# Side-chain replacements in a minibinder against a Robiginitomaculaceae protein

The target was a ubiquinol-cytochrome c chaperone domain-containing protein from Robiginitomaculaceae.

Target sequence: MGLFDRLMGRDLPERKDARRIYRHLMAQARTPAFYGQGGIADDFDGRIDMIALHLTIIMERLRSEGEDGALLNQALFDEMKDDFEVALREEGISDTGVKRRIKPMIGHFYDRLKTYTDALKTENPQKTLADSFVIATENENPSTFALKLADYSLDWLKDLRTLSMKQITDGRIFFPEL

Starting binder: EVFSVSFDPELNYEAFKLLDKNIDEIKEKFKNGEKEVKYEKDGKEYVFYQDKDDEDTYYAVTDNKFTQITYDDD

This is the structural model for those sequences.
């Protein structure tokens, strides 16, 4: 059975490791310090943005692990998709409604993933990331929070690069202070 | 080997957009027995496959790289 057939059959043994990693990211993405006036909006879009940010950073780290990293990244995406479906059902959305909502949510995630990943490749990733964040603010001042969130993201990527893939898949993931 | 596995954000984004833009044509071709549906965009070939068990799930191979699984609901 070739790799293509395994992917087409949704046979990703990496799902167990991905589920463990995803739980750590979800717990961190829910940290109240990310949200509120002058931070990320405390709504569905803001929560999705924080999940997307954390997934972007760990997926960037895992991209250096060749095929094993790519398979784990695919499994992480699958865990996120399942989690989006659960979240919609918990809001009372019907099975048909969940299917209609999942496509635009995945589209939004892909947009965020591309945006954040591109920012990491620029000459000034701190500024480019900071400019990409959607901050809940009434008054325009280039947000101190946006710069802090960019530093948090870059510091976390740096920390992840000191870990082996096994340490990451075992769930030995630690986040910087915001 | 027909393709390698990667998780490429730009290819994933473009494949998703191309699938979404052309979803009606893609569904019709698979209903008519096509085994794959090909598009070319910006010098890249996007090859779409439909899941055998879930007609709302699709896979893409772009430049010999496996691209993210997506699906669409009517």
């Amino acid at each position: 059975m070739g790799l293509f057939d395994r992917l087409m059959g949704r046979d990703l043994p990496e799902r167990k490791d991905a589920r463990r990693i995803y739980r750590h990211l979800m717990a961190q993405a829910r940290t109240p310090a990310f949200y509120g006036q002058g931070g990320i909006a405390d709504d569905f879009d803001g929560r999705i943005d924080m999940i997307a940010l954390h997934l972007t950073i760990i997926m960037e780290r895992l991209r250096s692990e060749g095929e094993d990293g790519a398979l784990l990244n695919q499994a992480l995406f699958d865990e996120m998709k399942d989690d989006f479906e659960v979240a919609l059902r918990e809001e009372g959305i019907s099975d048909t409604g969940v299917k209609r909502r999942i496509k635009p949510m995945i589209g939004h995630f892909y947009d965020r993933l591309k945006t954040y990943t591109d920012a990491l490749k620029t000459e000034n990733p701190q500024k480019t990331l900071a400019d990409s964040f959607v901050i809940a603010t009434e008054n325009e001042n280039p947000s101190t929070f946006a710069l802090k969130l960019a530093d948090y993201s870059l510091d976390w990527l740096k920390d992840l690069r000191t870990l082996s893939m096994k340490q990451i898949t075992d769930g030995r993931i630690f986040f910087p202070e915001l | 080997e027909v393709f390698s596995v990667s998780f490429d954000p730009e290819l994933n984004y473009e494949a998703f957009k191309l699938l979404d833009k052309n979803i009606d044509e893609i569904k019709e071709k698979f209903k008519n027995g096509e085994k794959e549906v090909k598009y070319e965009k910006d010098g890249k070939e996007y090859v779409f496959y439909q899941d055998k068990d879930d007609e709302d799930t699709y896979y893409a191979v772009t430049d010999n790289k496996f691209t993210q699984i997506t699906y669409d609901d009517d």

All structures and outcomes below were predicted rather than measured, and real binding may differ.

## Step 1: D51F and Y59F

The D51F and Y59F variant underperformed the starting design, the initial reference, by a wide margin in silico. Binder Y59, on strand 3, had rested against target M8 and hydrogen-bonded to its backbone, while loop residue D51 only grazed M8. Both replacements removed polar groups, but the variant could not be placed reliably on the target, leaving the cause unresolved.

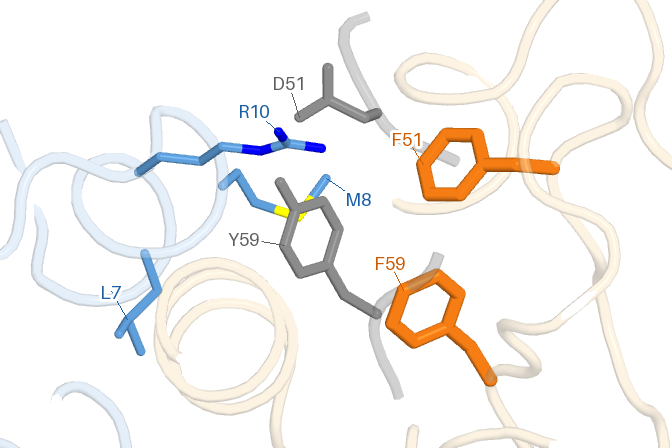
Y59F and D51F are overlaid on the earlier pose, with old side chains gray, new ones orange and target L7, M8 and R10 blue. These views use one predicted model apiece and draw its polar contacts as dashes; a bond that most other predictions lack is treated as absent in the text.

## Step 2: F16I and I69A

Together, F16I and I69A were expected to reduce affinity sharply. On binder helix 1, F16 had covered target K103, I106, G107 and Y110, whereas I69 on strand 4 made only glancing contacts. No dependable complex emerged. A branched isoleucine may fit poorly where a flat ring lay over glycine, although shortening I69 could also have mattered.

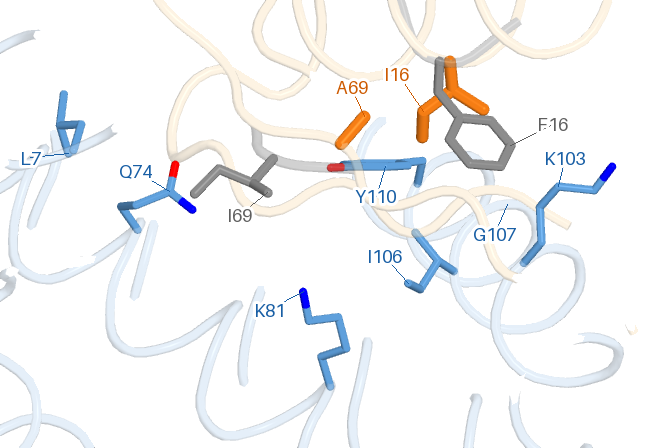
F16I and I69A are overlaid on the earlier pose near target K103, I106, G107 and Y110.

## Step 3: E10D and D54Q

E10D with D54Q left predicted affinity essentially unchanged, and neither was retained. On binder helix 1, D10 formed a salt bridge with target K114 but approached the like-charged D118, effects that may have cancelled. Loop position 54 made no lasting contact in either form, and binder D56 lost its salt bridge to target K99.

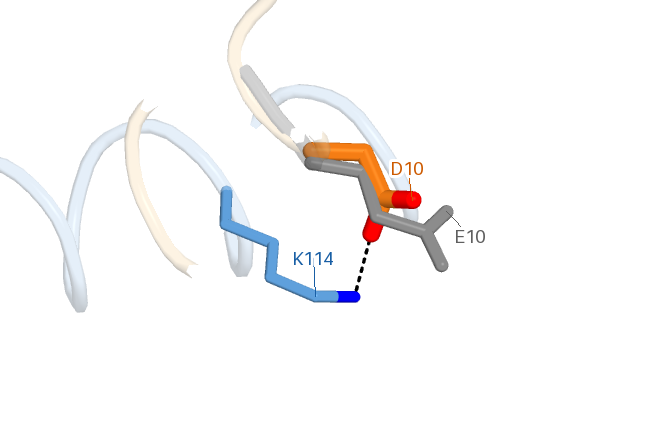
E10D is shown beside target K114.

## Step 4: F7S and Y59F

Combining F7S with Y59F gave a design that greatly underperformed in silico. Binder loop residue F7 had nestled among target M59, N73, Q74, F77 and L113, with a backbone hydrogen bond to R63. Serine probably could not fill this largely hydrophobic pocket, but the variant had no reliable placement, and Y59F may have contributed.

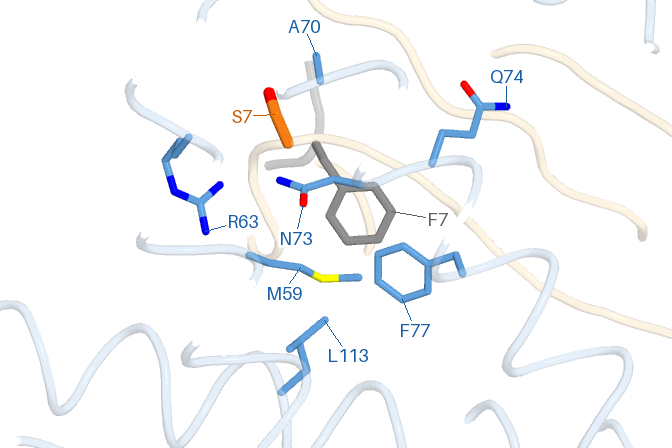
F7S is shown among target M59, N73, Q74, F77 and L113.

## Step 5: F16L and Y49F

A large reduction in affinity was predicted for F16L with Y49F. Leucine removed the binder's aromatic face from target G107 and Y110, while Y49F deleted a hydroxyl from a strand 2 residue that had touched target F4 and M8. The binding mode became uncertain. As in step 2, hydrophobicity alone seemed insufficient at position 16, though neither step isolated it.

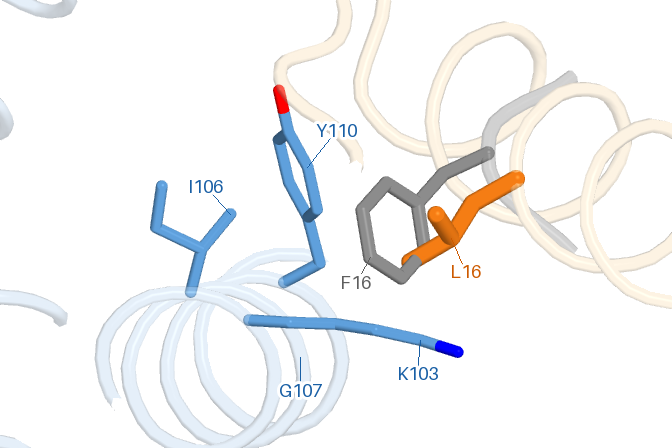
F16L appears against target K103, I106, G107 and Y110.

## Step 6: Q68K and D73N

The design carrying Q68K and D73N outperformed the reference in silico and took its place. On binder strand 4, Q68 had only brushed the target. K68 lay against target Q74, made a backbone hydrogen bond to it and formed a salt bridge with D78. Binder loop position 73 remained marginal to target K99, so the new charge pair seemed the likelier explanation.

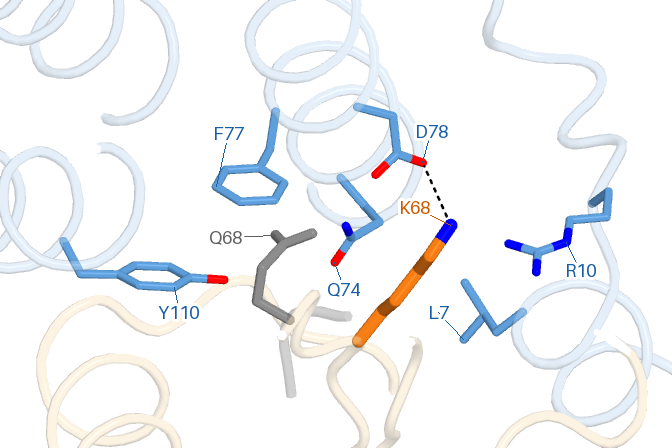
Q68K is shown with target Q74, F77 and D78.

## Step 7: N12H and F66L

N12H and F66L were expected to reduce affinity relative to the new reference. On binder helix 1, H12 gained contact with target F77 and a hydrogen bond to Y110. On strand 4, L66 kept target F4 and L7 but no longer reached M8, and binder D74 lost a salt bridge to target K103. These losses may have outweighed the gains, or histidine itself may have been unfavorable.

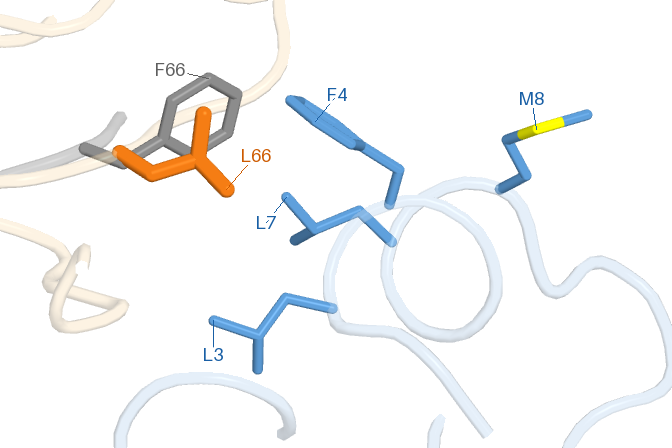
F66L appears beside target L3, F4, L7 and M8.

## Step 8: F7Q and K68S

With F7Q and K68S, the binder underperformed heavily in silico. Glutamine put a polar amide in place of the pocket-filling ring, and serine removed the charge that had paired with target D78. Either loss could have been responsible, since no trustworthy arrangement of the complex was obtained.

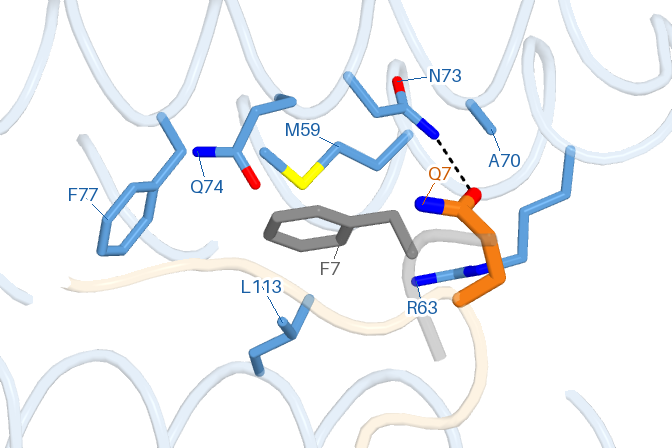
F7Q is shown among target M59, R63, F77 and L113.

## Step 9: V5P and Y59M

V5P and Y59M were expected to enhance affinity, and both entered the reference. In the binder's opening loop, P5 retained target L3, E67 and A70 while giving up L7 and L71; proline may have compensated by stiffening the approach to binder F7. Binder M59 lost tyrosine's hydrogen bond but touched target F4 as well as M8, suggesting that a flexible nonpolar chain suited this patch. The two contributions were not separated.

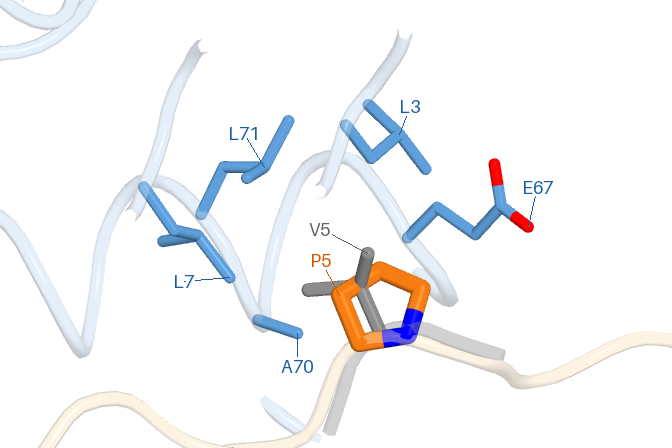
V5P is shown with target L3, L7, E67, A70 and L71.

## Step 10: F7Y and F16Y

Introducing F7Y and F16Y caused a steep drop in predicted affinity. Binder Y7 kept the same pocket partners, while Y16 hydrogen-bonded to the backbone of target K103 but lost its packing against K103 and I106. The cost of burying a hydroxyl at position 7, or a displaced ring at position 16, could have accounted for the drop.

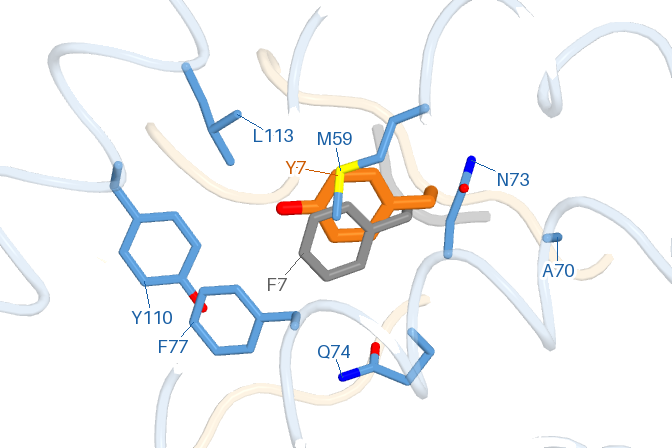
F7Y appears among target M59, N73, Q74, F77 and L113.

## Step 11: F7I and T70K

The F7I and T70K variant underperformed severely in silico. Binder I7 retained most pocket contacts but fell short of target L113, and binder I69 lost contact with target Y110. Position 70 on strand 4 still touched target K81, now placing lysine beside lysine. Incomplete pocket filling and charge repulsion were both plausible causes.

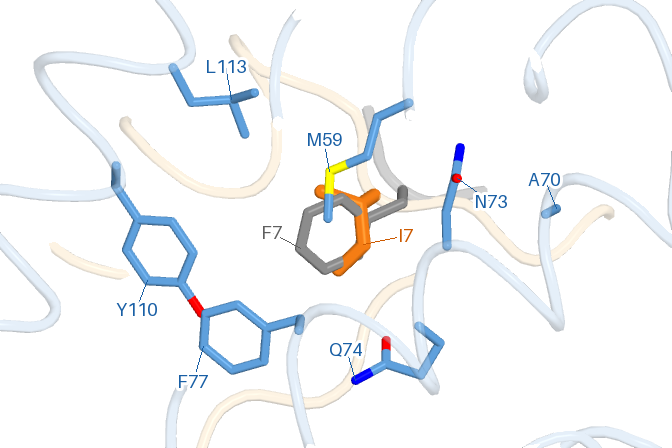
F7I is shown with target M59, F77, Y110 and L113.

## Step 12: N12M and Y58P

Affinity was expected to fall greatly with N12M and Y58P. Binder M12 leaned on target Y110 as asparagine had, and position 58 lost only a faint contact with target M8. Mixed gains and losses elsewhere explained little. Proline lacks a backbone amide hydrogen and may have disrupted the binder's sheet at strand 3.

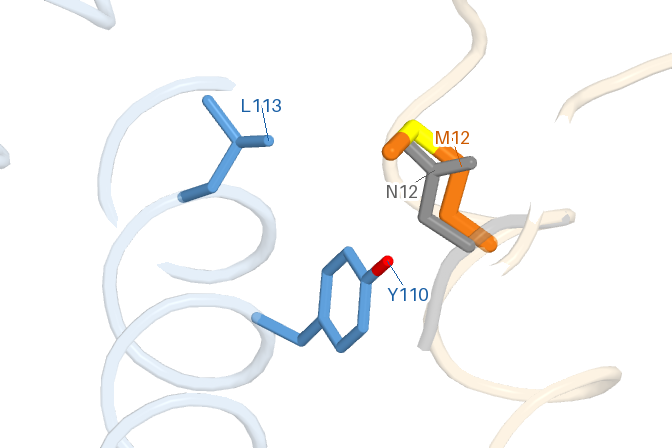
N12M appears beside target Y110 and L113.

## Step 13: P9Y and K65E

P9Y paired with K65E strongly underperformed the reference in silico. On binder helix 1, Y9 kept target L113 and T117 but lost R63 and K114. Binder F7 also lost its hydrogen bond to target R63, and binder Y13 parted from target D111 and K114. Position 65 on strand 4 made no persistent contact, so the bulky tyrosine may have shifted the helix.

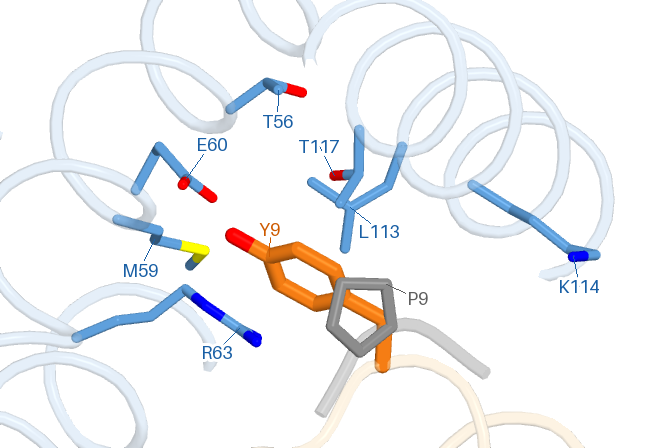
P9Y is shown near target R63, L113, K114 and T117.

## Step 14: Y71F and D72Y

Y71F and D72Y were expected to enhance affinity greatly and were carried forward. In the binder's terminal loop, position 71 stayed against target K103. Y72 gave up aspartate's salt bridge to target K99 and backbone hydrogen bond to K103, but lay against K99 and I102 and hydrogen-bonded to K81 and E85. Tyrosine plausibly suited this mixed surface better than an acid near E85. Binder D20 and D51 also gained salt bridges to target K103 and R10, respectively, although neither replacement was tested alone.

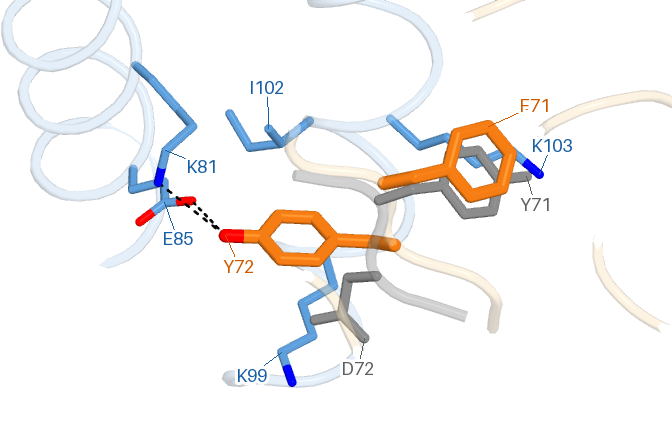
D72Y and Y71F are shown with target K81, E85, K99, I102 and K103.

## Step 15: E10N and D53F

The E10N and D53F design performed on a par with the reference in silico and was not adopted. Binder N10 hydrogen-bonded to target K114, and loop residue F53 reached target R10. These gains may have been offset as binder M59 lost target L7 and M8, and binder F66 lost target F4.

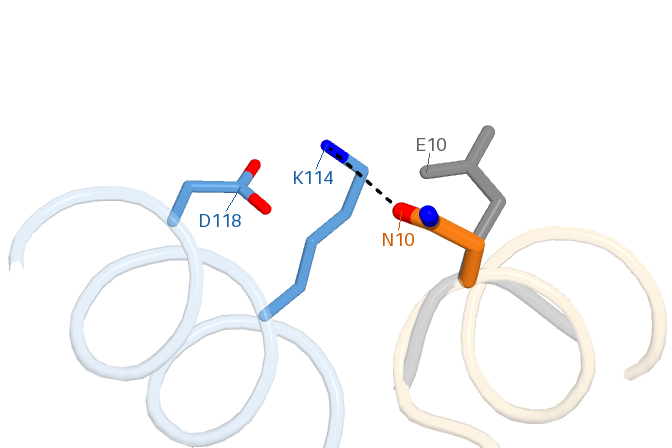
E10N appears beside target K114 and D118.

## Step 16: N12H and M59Y

N12H with the reversion M59Y underperformed in silico. Binder H12 again hydrogen-bonded to target Y110. Binder Y59 bonded to the backbone of target F4 but lost M8, and binder P5 lost target L3. As in step 7, added hydrogen bonds brought no net benefit, and the effect of histidine could not be distinguished from that of its partner.

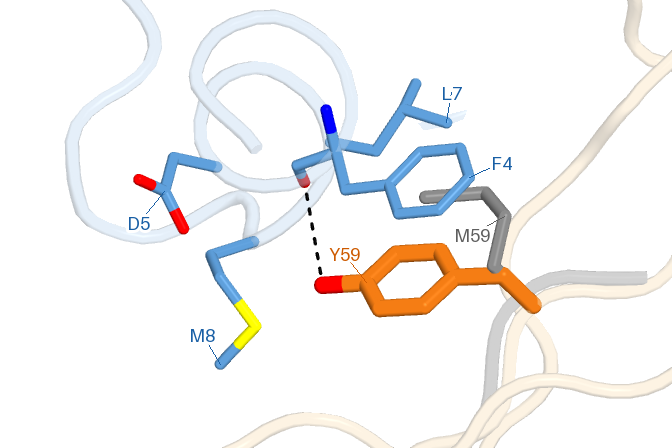
M59Y is shown with target F4, D5, L7 and M8.

## Final design and target preferences

The best design came from step 14 and carried V5P, Y59M, Q68K, Y71F, D72Y and D73N. It far outperformed the starting binder in silico, with a confidently predicted interface.

Final sequence: EVFSPSFDPELNYEAFKLLDKNIDEIKEKFKNGEKEVKYEKDGKEYVFYQDKDDEDTYMAVTDNKFTKITFYND

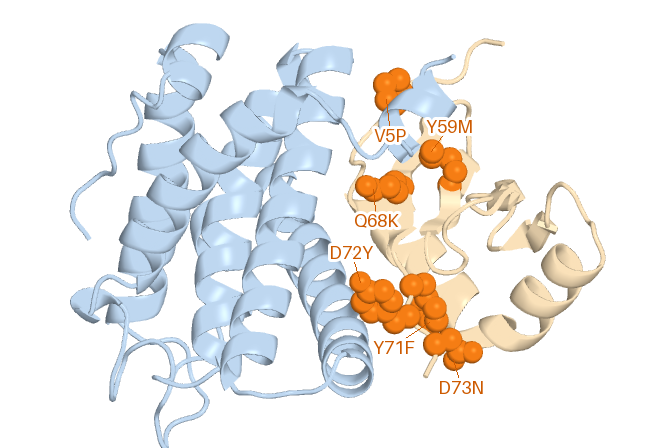
The final complex is shown with the target pale blue, the binder pale orange and the replaced side chains as orange spheres.

The predictions favored phenylalanine at binder position 7, in the pocket formed by target M59, F77 and L113, and at position 16, over target I106, G107 and Y110. Every variant altering either ring fared far worse, although each carried a second replacement. Proline was favored at binder positions 5 and 9, and nonpolar M59 and F66 on the binder covered the target's L3, F4, L7 and M8 patch.

Around these hydrophobic contacts, the preferred design placed lysine at position 68 opposite target D78, phenylalanine at 71 against target K103, and tyrosine at 72 within reach of target K81, E85 and I102. Binder acids D20, D51 and D56 paired with target K103, R10 and K99, respectively. With the same caution about paired replacements, the predictions argued against smaller or hydroxylated side chains at binder positions 7 and 16, bulk at 9, histidine at 12, proline within strand 3, and trading nonpolar packing for extra hydrogen bonds.